# Interface changes in a minibinder against arsenate reductase

A lone cysteine, set in a loop among lysines and arginines, distinguished the binding site on the target, arsenate reductase from Polynucleobacter. The binder was a helical protein of 94 residues. All structures and effects on binding were computed, not measured.

Target sequence: MITLYHNTKCKTSRDTLEILENSGEPHQVVLYLTTPPSEAELRHIIKATGGSVRDILRQKGTPFEELDLGNPQWSDEDLIGFMLQHPILMNRPIAINGNQGALCRPPEKILDLLS

Starting binder: QSADEEIKELKEEIKADVPEEKRKDFSELFDNAEQDIEDKMKAKLGNNPSKSQALSFFYKEMDKELEDPNLKKALGDEVLKKSKKKLKERALKQ

A model of the two together, with the target as the first chain:
């Protein structure tokens, strides 16, 4: 079962979903701006995508600059806290299959998660 | 003036022509398109393109992004046509 964390207003996210739908893989779609991940979900996402919080932080169109999140003084725990307060900081699309995951930029990265 | 500042100016110029009730949707769609273009730019031009290379690439790719039905809907036909003209003019200056 693949879970796709999706933003309908993001073309990369829509292209990724199209690939996933055409693959025939069982999947669910989470609109994470409407139904934000829990702390446990977010920590799982970070681990599954390689363990780097900064690799899944979104900058453009978010409070990233306003909050000075590029500052290396912020710990991973601080960044997780900011992401829980501001779900828009989560980059997209992210696909999770069990303990494996990927930020699907470009969309074709989702092919690595197919069974 | 940096490439990012010129892109912000372009966004605000287009936004000023967008009906107020559609400006939030436009801003979200533009920001999403901007990130998609930056990802493509990194893949094709690497991490350190010149300002002129970055802007030239951005304007050409944004012209393609304006074909997204969601952006077309947020802009409307008149603003879309004006926006494509602005992109072409800016691209020629690079």
């Amino acid at each position: 079962m693949i879970t796709l964390y999706h933003n309908t207003k993001c073309k990369t996210s829509r292209d990724t979903l199209e690939i996933l739908e055409n693959s025939g893989e069982p999947h669910q779609v989470v609109l994470y701006l409407t139904t934000p991940p829990s702390e446990a979900e977010l920590r799982h996402i970070i681990k599954a995508t390689g363990g780097s919080v900064r690799d899944i932080l979104r900058q453009k169109g978010t409070p990233f600059e306003e909050l000075d999140l590029g500052n290396p003084q912020w710990s991973d725990e601080d960044l997780i806290g900011f992401m829980l307060q501001h779900p828009i900081l989560m980059n997209r699309p992210i696909a999770i299959n069990g303990n494996q995951g990927a930020l699907c930029r470009p969309p074709e990265k989702i092919l690595d998660l197919l069974s | 003036q940096s490439a990012d500042e010129e892109i912000k100016e372009l966004k605000e110029e287009i936004k000023a022509d967008v009906p107020e009730e559609k400006r939030k949707d436009f801003s979200e769609l533009f920001d999403n398109a901007e990130q998609d273009i930056e990802d493509k730019m990194k893949a094709k031009l690497g991490n350190n393109p010149s300002k002129s290379q970055a802007l030239s690439f951005f304007y050409k790719e944004m012209d393609k992004e304006l074909e997204d039905p969601n952006l077309k809907k947020a802009l409307g036909d008149e603003v879309l046509k004006k926006s494509k003209k602005k992109l072409k003019e800016r691209a020629l200056k690079q």

In the starting model, the binder met this basic surface mainly through helix 2, with N32 against target C10 and acidic residues paired with target K9, K60 and R105. Each mutant was built from, and compared with, the best design so far, called the reference.

## Helix 2 and the target's lysines

Together, E28Q, E34M and E65D greatly decreased the binder's predicted affinity. E28 had formed a salt bridge with target K9 and E34 another with target K60, while E65 only grazed target K11. The mutant could not be placed reliably on the target, perhaps because two charge pairs were removed at once.

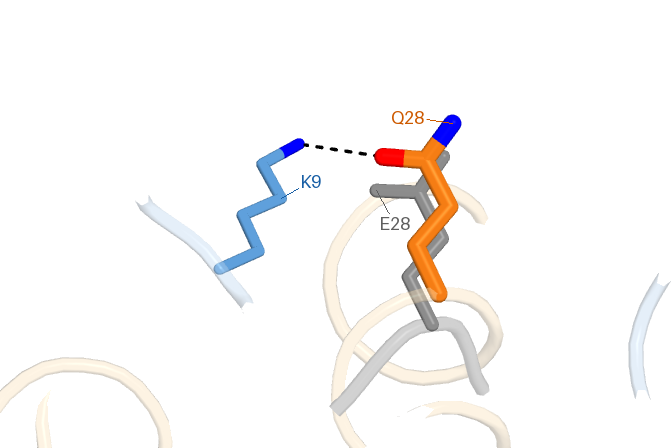
E28Q beside target K9, with the old side chain in gray, the new one in orange and the target in blue. Only one of the repeated predictions is pictured each time, with dashes for its possible hydrogen bonds; a bond that most other predictions lack is treated as absent in the text.

The combination of E34K, E38L and E65F fell far short of the reference in the predictions. Both E34 and E38 had paired with target K60, and no dependable complex emerged after the changes. A lysine at position 34 could repel that target lysine, although its effect was not isolated.

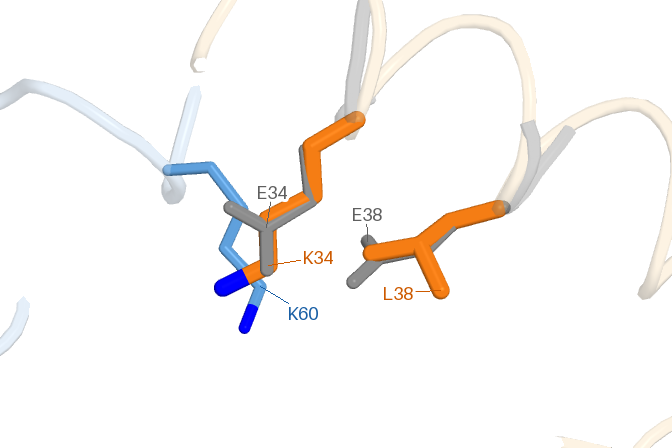
E34K and E38L near target K60, with the mutant laid onto the earlier design's pose.

## The flank facing target K9 and R14

When D25E, K40E and N70L were introduced, predicted binding improved. Position 25 lost its salt bridge to target K9, and position 40 made no steady contact in either form. On helix 4, N70 had only brushed target T8 and R14, whereas L70 packed against the arginine. That packing, or a more negative binder facing a basic site, may have helped. All three changes were carried forward in the new reference.

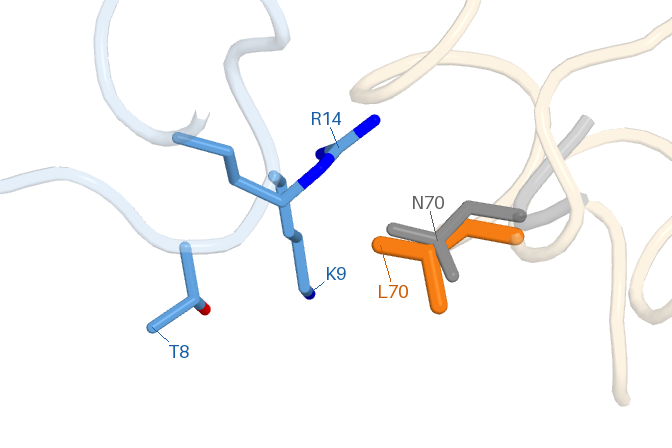
N70L with target T8, K9 and R14.

After E28L, D31S and E65K, the binder was expected to hold the target more loosely than the reference. L28 lay against target K9 without the former salt bridge, S31 scarcely reached target G61 where D31 had packed, and K65 made no steady contact. Binder E25 and L70 gained contacts with target K9, but binder D4 lost its bridge to target K60. The removal of three acids plausibly outweighed the gains.

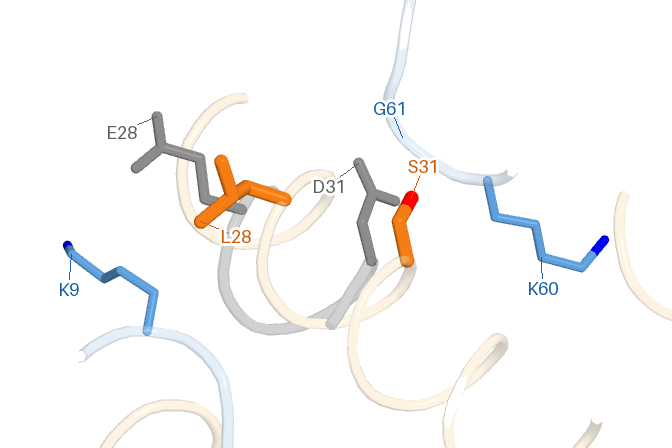
D31S and E28L with target K9, K60 and G61.

With L29K, N32I and E38N applied, modelled binding weakened sharply, and no reliable pose was found. L29 had rested on target K9 and E38 had paired with target K60. N32 had hydrogen-bonded to the target's K9 backbone, R58 and R92. An isoleucine side chain cannot make such bonds, which was one possible cause among three.

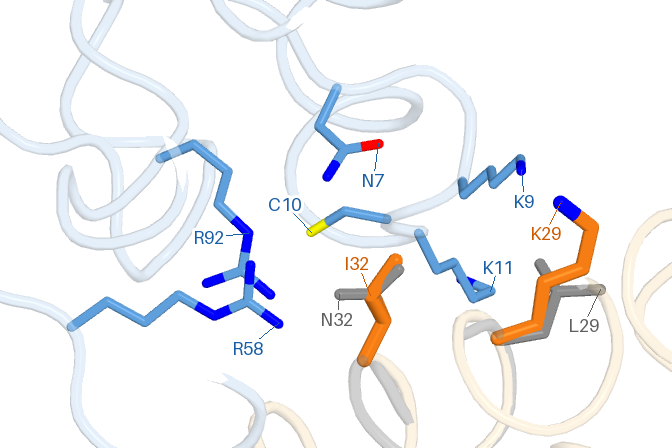
N32I and L29K near target K9, C10, R58 and R92, with the mutant laid onto the earlier design's pose.

The changes D17E, E38W and L70Q greatly lowered predicted affinity. Position 17 stayed out of contact, and W38 lay against target K60 without a salt bridge. Q70 still packed against target R14 and added hydrogen bonds to it and to the target's T8 backbone. These contacts did not readily explain so large a loss.

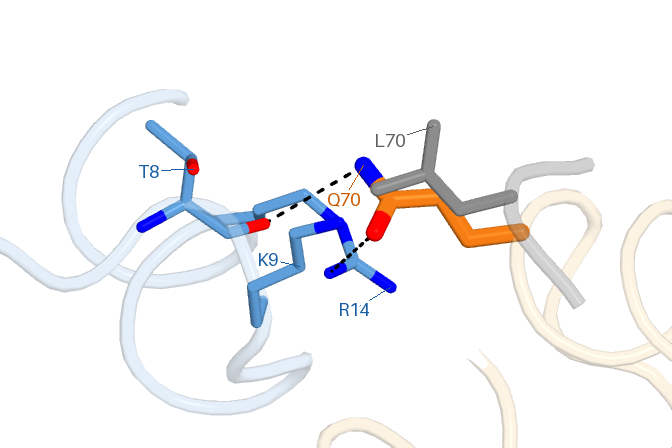
L70Q with target T8, K9 and R14.

E25F alone was predicted to underperform the reference by a wide margin. E25 had made no steady contact, whereas F25 packed against target K9. The new contact evidently did not compensate for the change, possibly because a negative charge near this lysine mattered even without a persistent salt bridge.

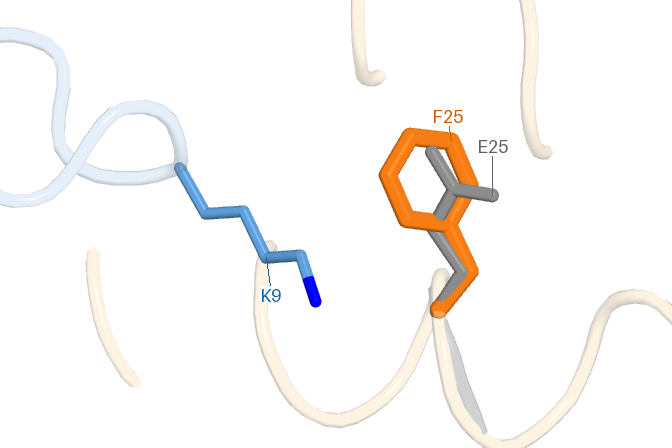
E25F beside target K9.

When E25K, N32D and E38D entered the reference, computed binding became much weaker, and the binder's placement was uncertain. The changes put a positive charge near target K9, removed the amide donor from the residue beside target C10, and shortened the acid that had reached target K60. Their contributions could not be separated.

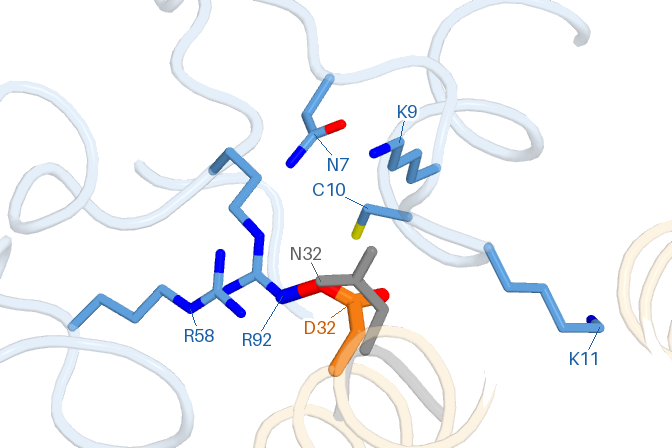
N32D among target N7, K9, C10, K11, R58 and R92.

After E28K, L29M and E65D, the predicted hold on the target was far looser. E28 had paired with target K9, L29 had packed against it, and E65 had skimmed target K11. No trustworthy pose remained, so repulsion from K28 and a poorer fit of M29 were only possibilities.

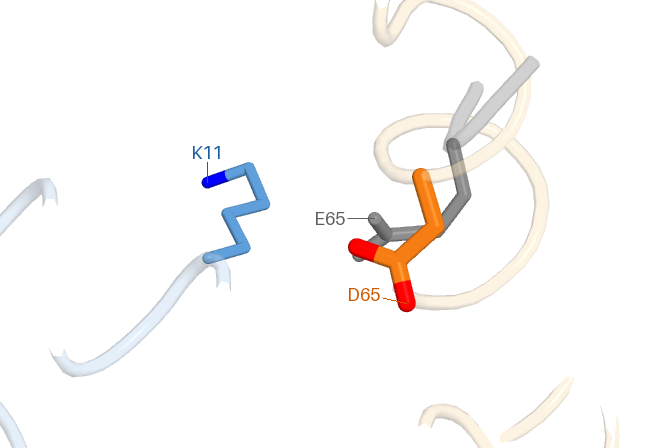
E65D beside target K11.

Applying L70G was expected to weaken binding greatly. Leucine had packed against target R14, while glycine made no steady contact. This single change supported a role for the leucine, either in covering the arginine's hydrocarbon stem or in stabilizing helix 4, which the flexible glycine could loosen.

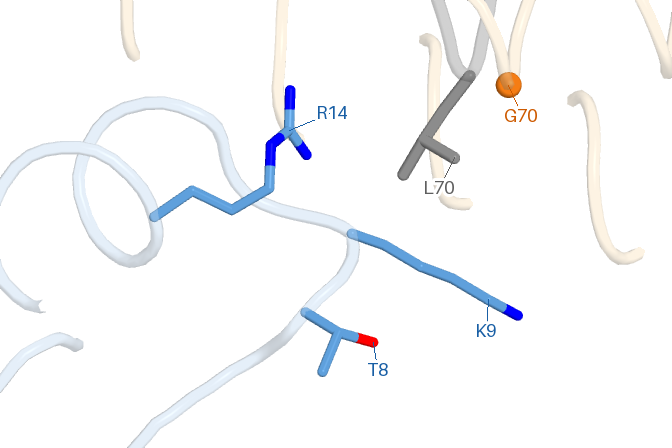
L70G with target T8, K9 and R14.

## Along helix 2, from target K9 to K60 and R105

The E38P change strongly decreased predicted affinity. The glutamate had packed and paired with target K60, and the mutant had no well-defined pose. Proline lacks the backbone hydrogen needed within a helix, so distortion of helix 2 was a likely contributor.

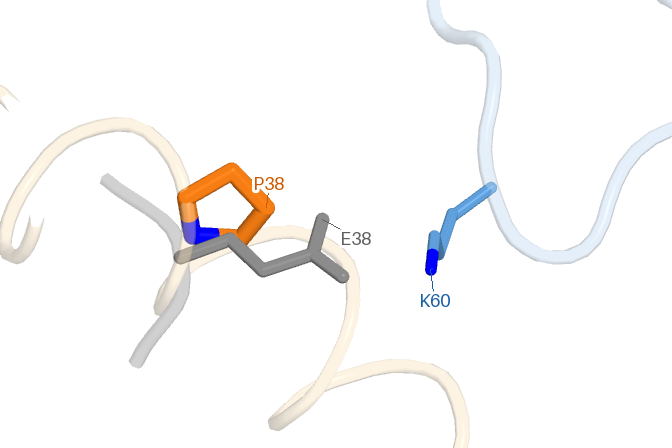
E38P near target K60, with the mutant laid onto the earlier design's pose.

The set D4E, Q35D and D39P ranked below the reference in predicted binding. E4 kept the bridge to target K60. Q35 had hydrogen-bonded to target N91 and R92, and D35 instead formed salt bridges with target R58 and R92. However, P39 lost the bridge to target R105, binder E38 let go of target K60, and binder N32 lost its bond to target R58. Those losses, or strain from proline, may have outweighed the new pairs.

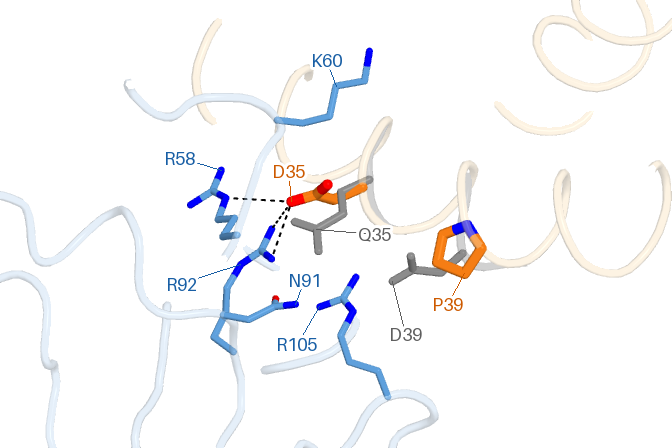
Q35D and D39P with target R58, K60, N91, R92 and R105.

When L29A, D36S and D39M were introduced, modelled binding was greatly weakened, and no convincing complex formed. D36 and D39 had both paired with target R105, and D36 had also hydrogen-bonded to target T12. Removing both acids while trimming the leucine against target K9 probably took away too much support.

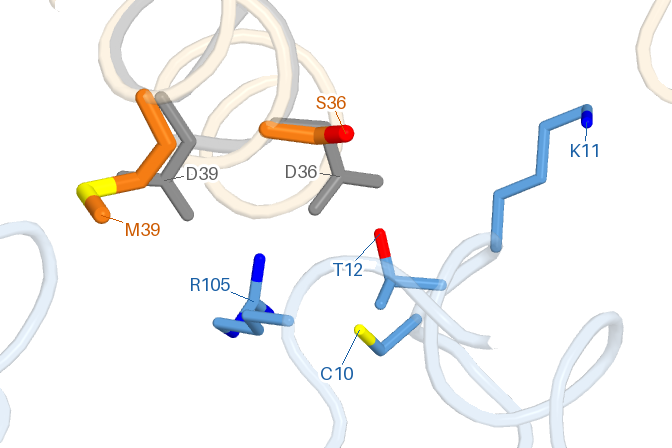
D36S and D39M near target C10, K11, T12 and R105, with the mutant laid onto the earlier design's pose.

After E34H, the binder was predicted to hold on less tightly. Histidine preserved the packing against target K60 but not the salt bridge, suggesting that the charge was useful. The effect also spread: binder N32 lost its bond to the target's K9 backbone, and binder Q35 switched from target N91 and R92 to the backbone of target Q59 and K60.

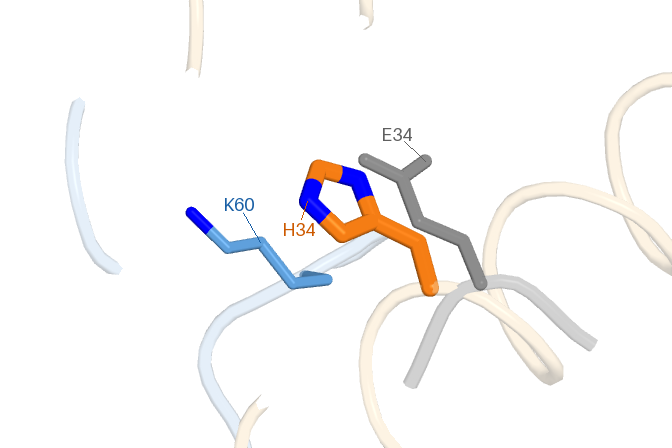
E34H beside target K60.

With E38K, the association was expected to weaken severely. A salt-bridge partner of target K60 became a like charge, and the binder could no longer be positioned with confidence. Either the lost pair or the new repulsion could have been responsible.

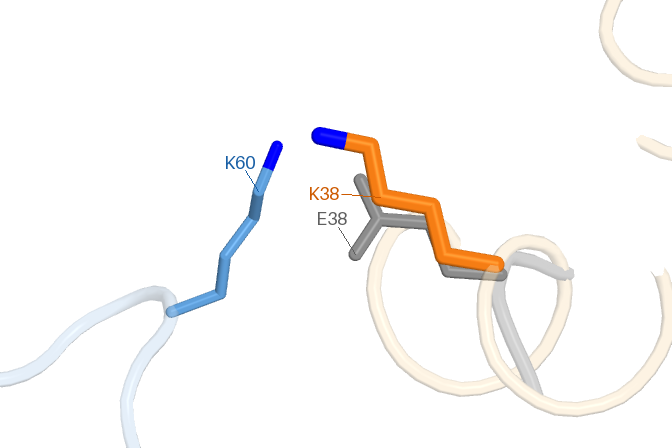
E38K near target K60, with the mutant laid onto the earlier design's pose.

The Q35M change reduced computed affinity. Methionine packed against target R58 and R105 but gave up glutamine's hydrogen bonds to target N91 and R92. This polar part of the site appeared to prefer a side chain capable of hydrogen bonding.

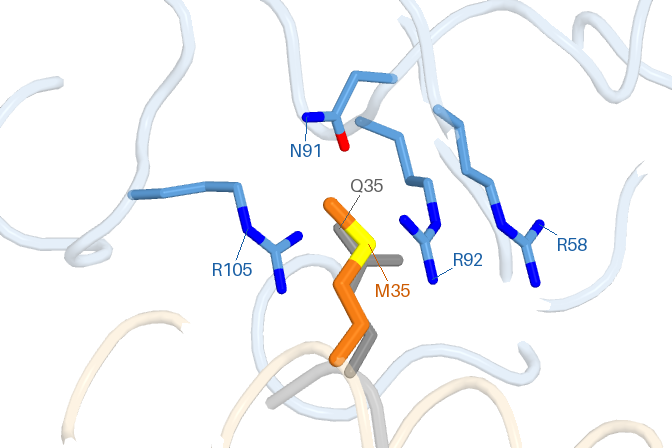
Q35M with target R58, N91, R92 and R105.

L29F trailed the reference by a large margin in the predictions. Leucine had packed against target K9, whereas the larger phenylalanine made no lasting target contact. The rigid ring may have fitted poorly in a space that suited a branched aliphatic chain.

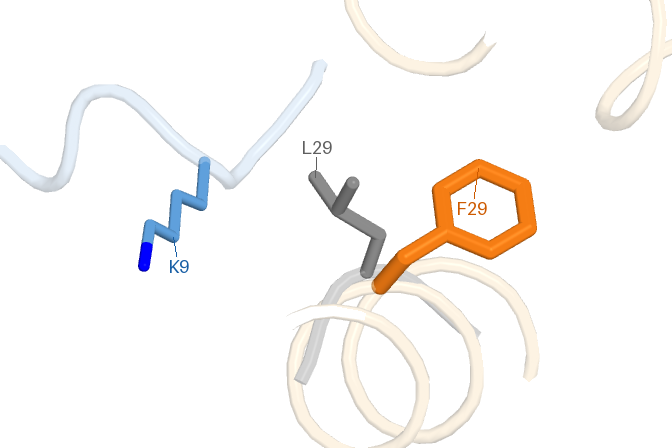
L29F beside target K9.

When E38A was introduced, predicted binding improved, and this mutant became the reference. Alanine gave up the salt bridge and hardly reached target K60. Elsewhere, binder E25 gained a bridge to target K9, and binder N32 bonded to target N7 and, through its backbone, to target R92. N32 lost its bonds to the target's K9 backbone and R58, and Q35 its bond to target N91.

The bridge from position 38 was therefore dispensable. A small, helix-favoring residue may have let helix 2 settle differently, while the losses with proline and lysine more likely reflected helix distortion and repulsion.

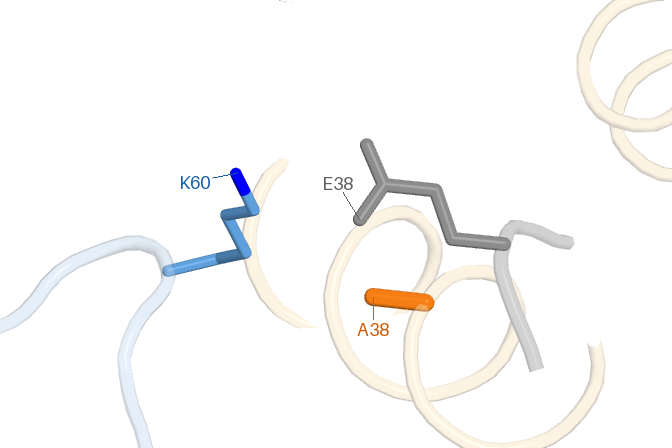
E38A beside target K60.

After N32H, E34Q and D39W, the modelled hold on the target was far looser, and the binder adopted a different pose. H32 left target C10 and R92 to lie against target N7, T8, L31, L33 and T34. Q34 lost target K60, and W39 met target P63 and I88 instead of N91 and R105. Adding two bulky rings while removing two acids probably disrupted the original polar fit.

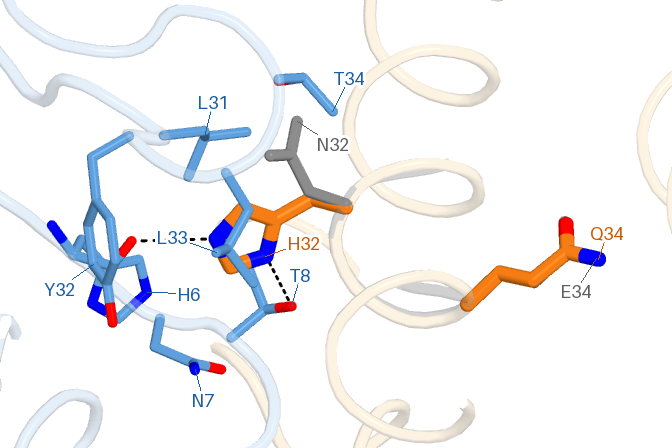
N32H and E34Q with target N7, T8, L31, L33 and T34, the old binder being laid onto the new pose.

## The whole interface

The best design carried D25E, E38A, K40E and N70L. Its predicted binding was far better than that of the starting binder, and its interface was modelled with confidence.

Final binder: QSADEEIKELKEEIKADVPEEKRKEFSELFDNAEQDIADEMKAKLGNNPSKSQALSFFYKEMDKELEDPLLKKALGDEVLKKSKKKLKERALKQ

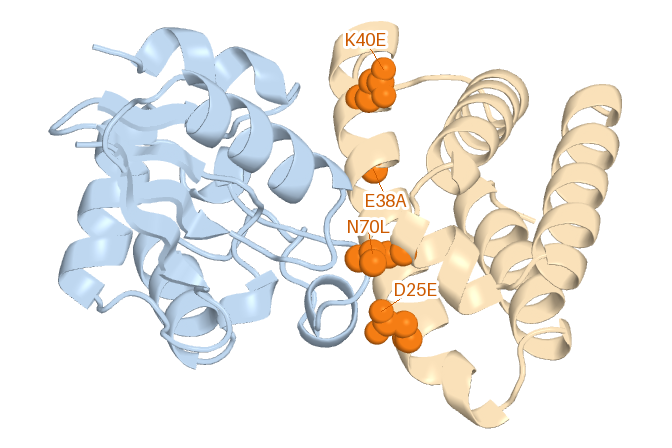
The whole final complex, with the target in pale blue, the binder in pale orange and side chains that differ from the start as orange spheres.

The predictions favored an acidic helix 2 with neutral amides at its center. In the best design, binder N32 lay against target C10 and bonded to target N7 and R92, while binder Q35 bonded to the backbone of target Q59 and K60. Around them, binder acids met the target's bases: E25 with target K9, D4 and E34 with target K60, D36 with target R92 and R105, D39 with target R105, and D68 with target R14. Single changes supported E25, E34 and Q35, whereas the case for the others rested on contacts or combined changes.

The favored nonpolar residues were leucine at position 29 against target K9, leucine at 70 against target R14, and a small alanine at 38. The predictions disfavored phenylalanine at 25 or 29, glycine at 70, proline or lysine at 38, and combinations that stripped several acids from the interface.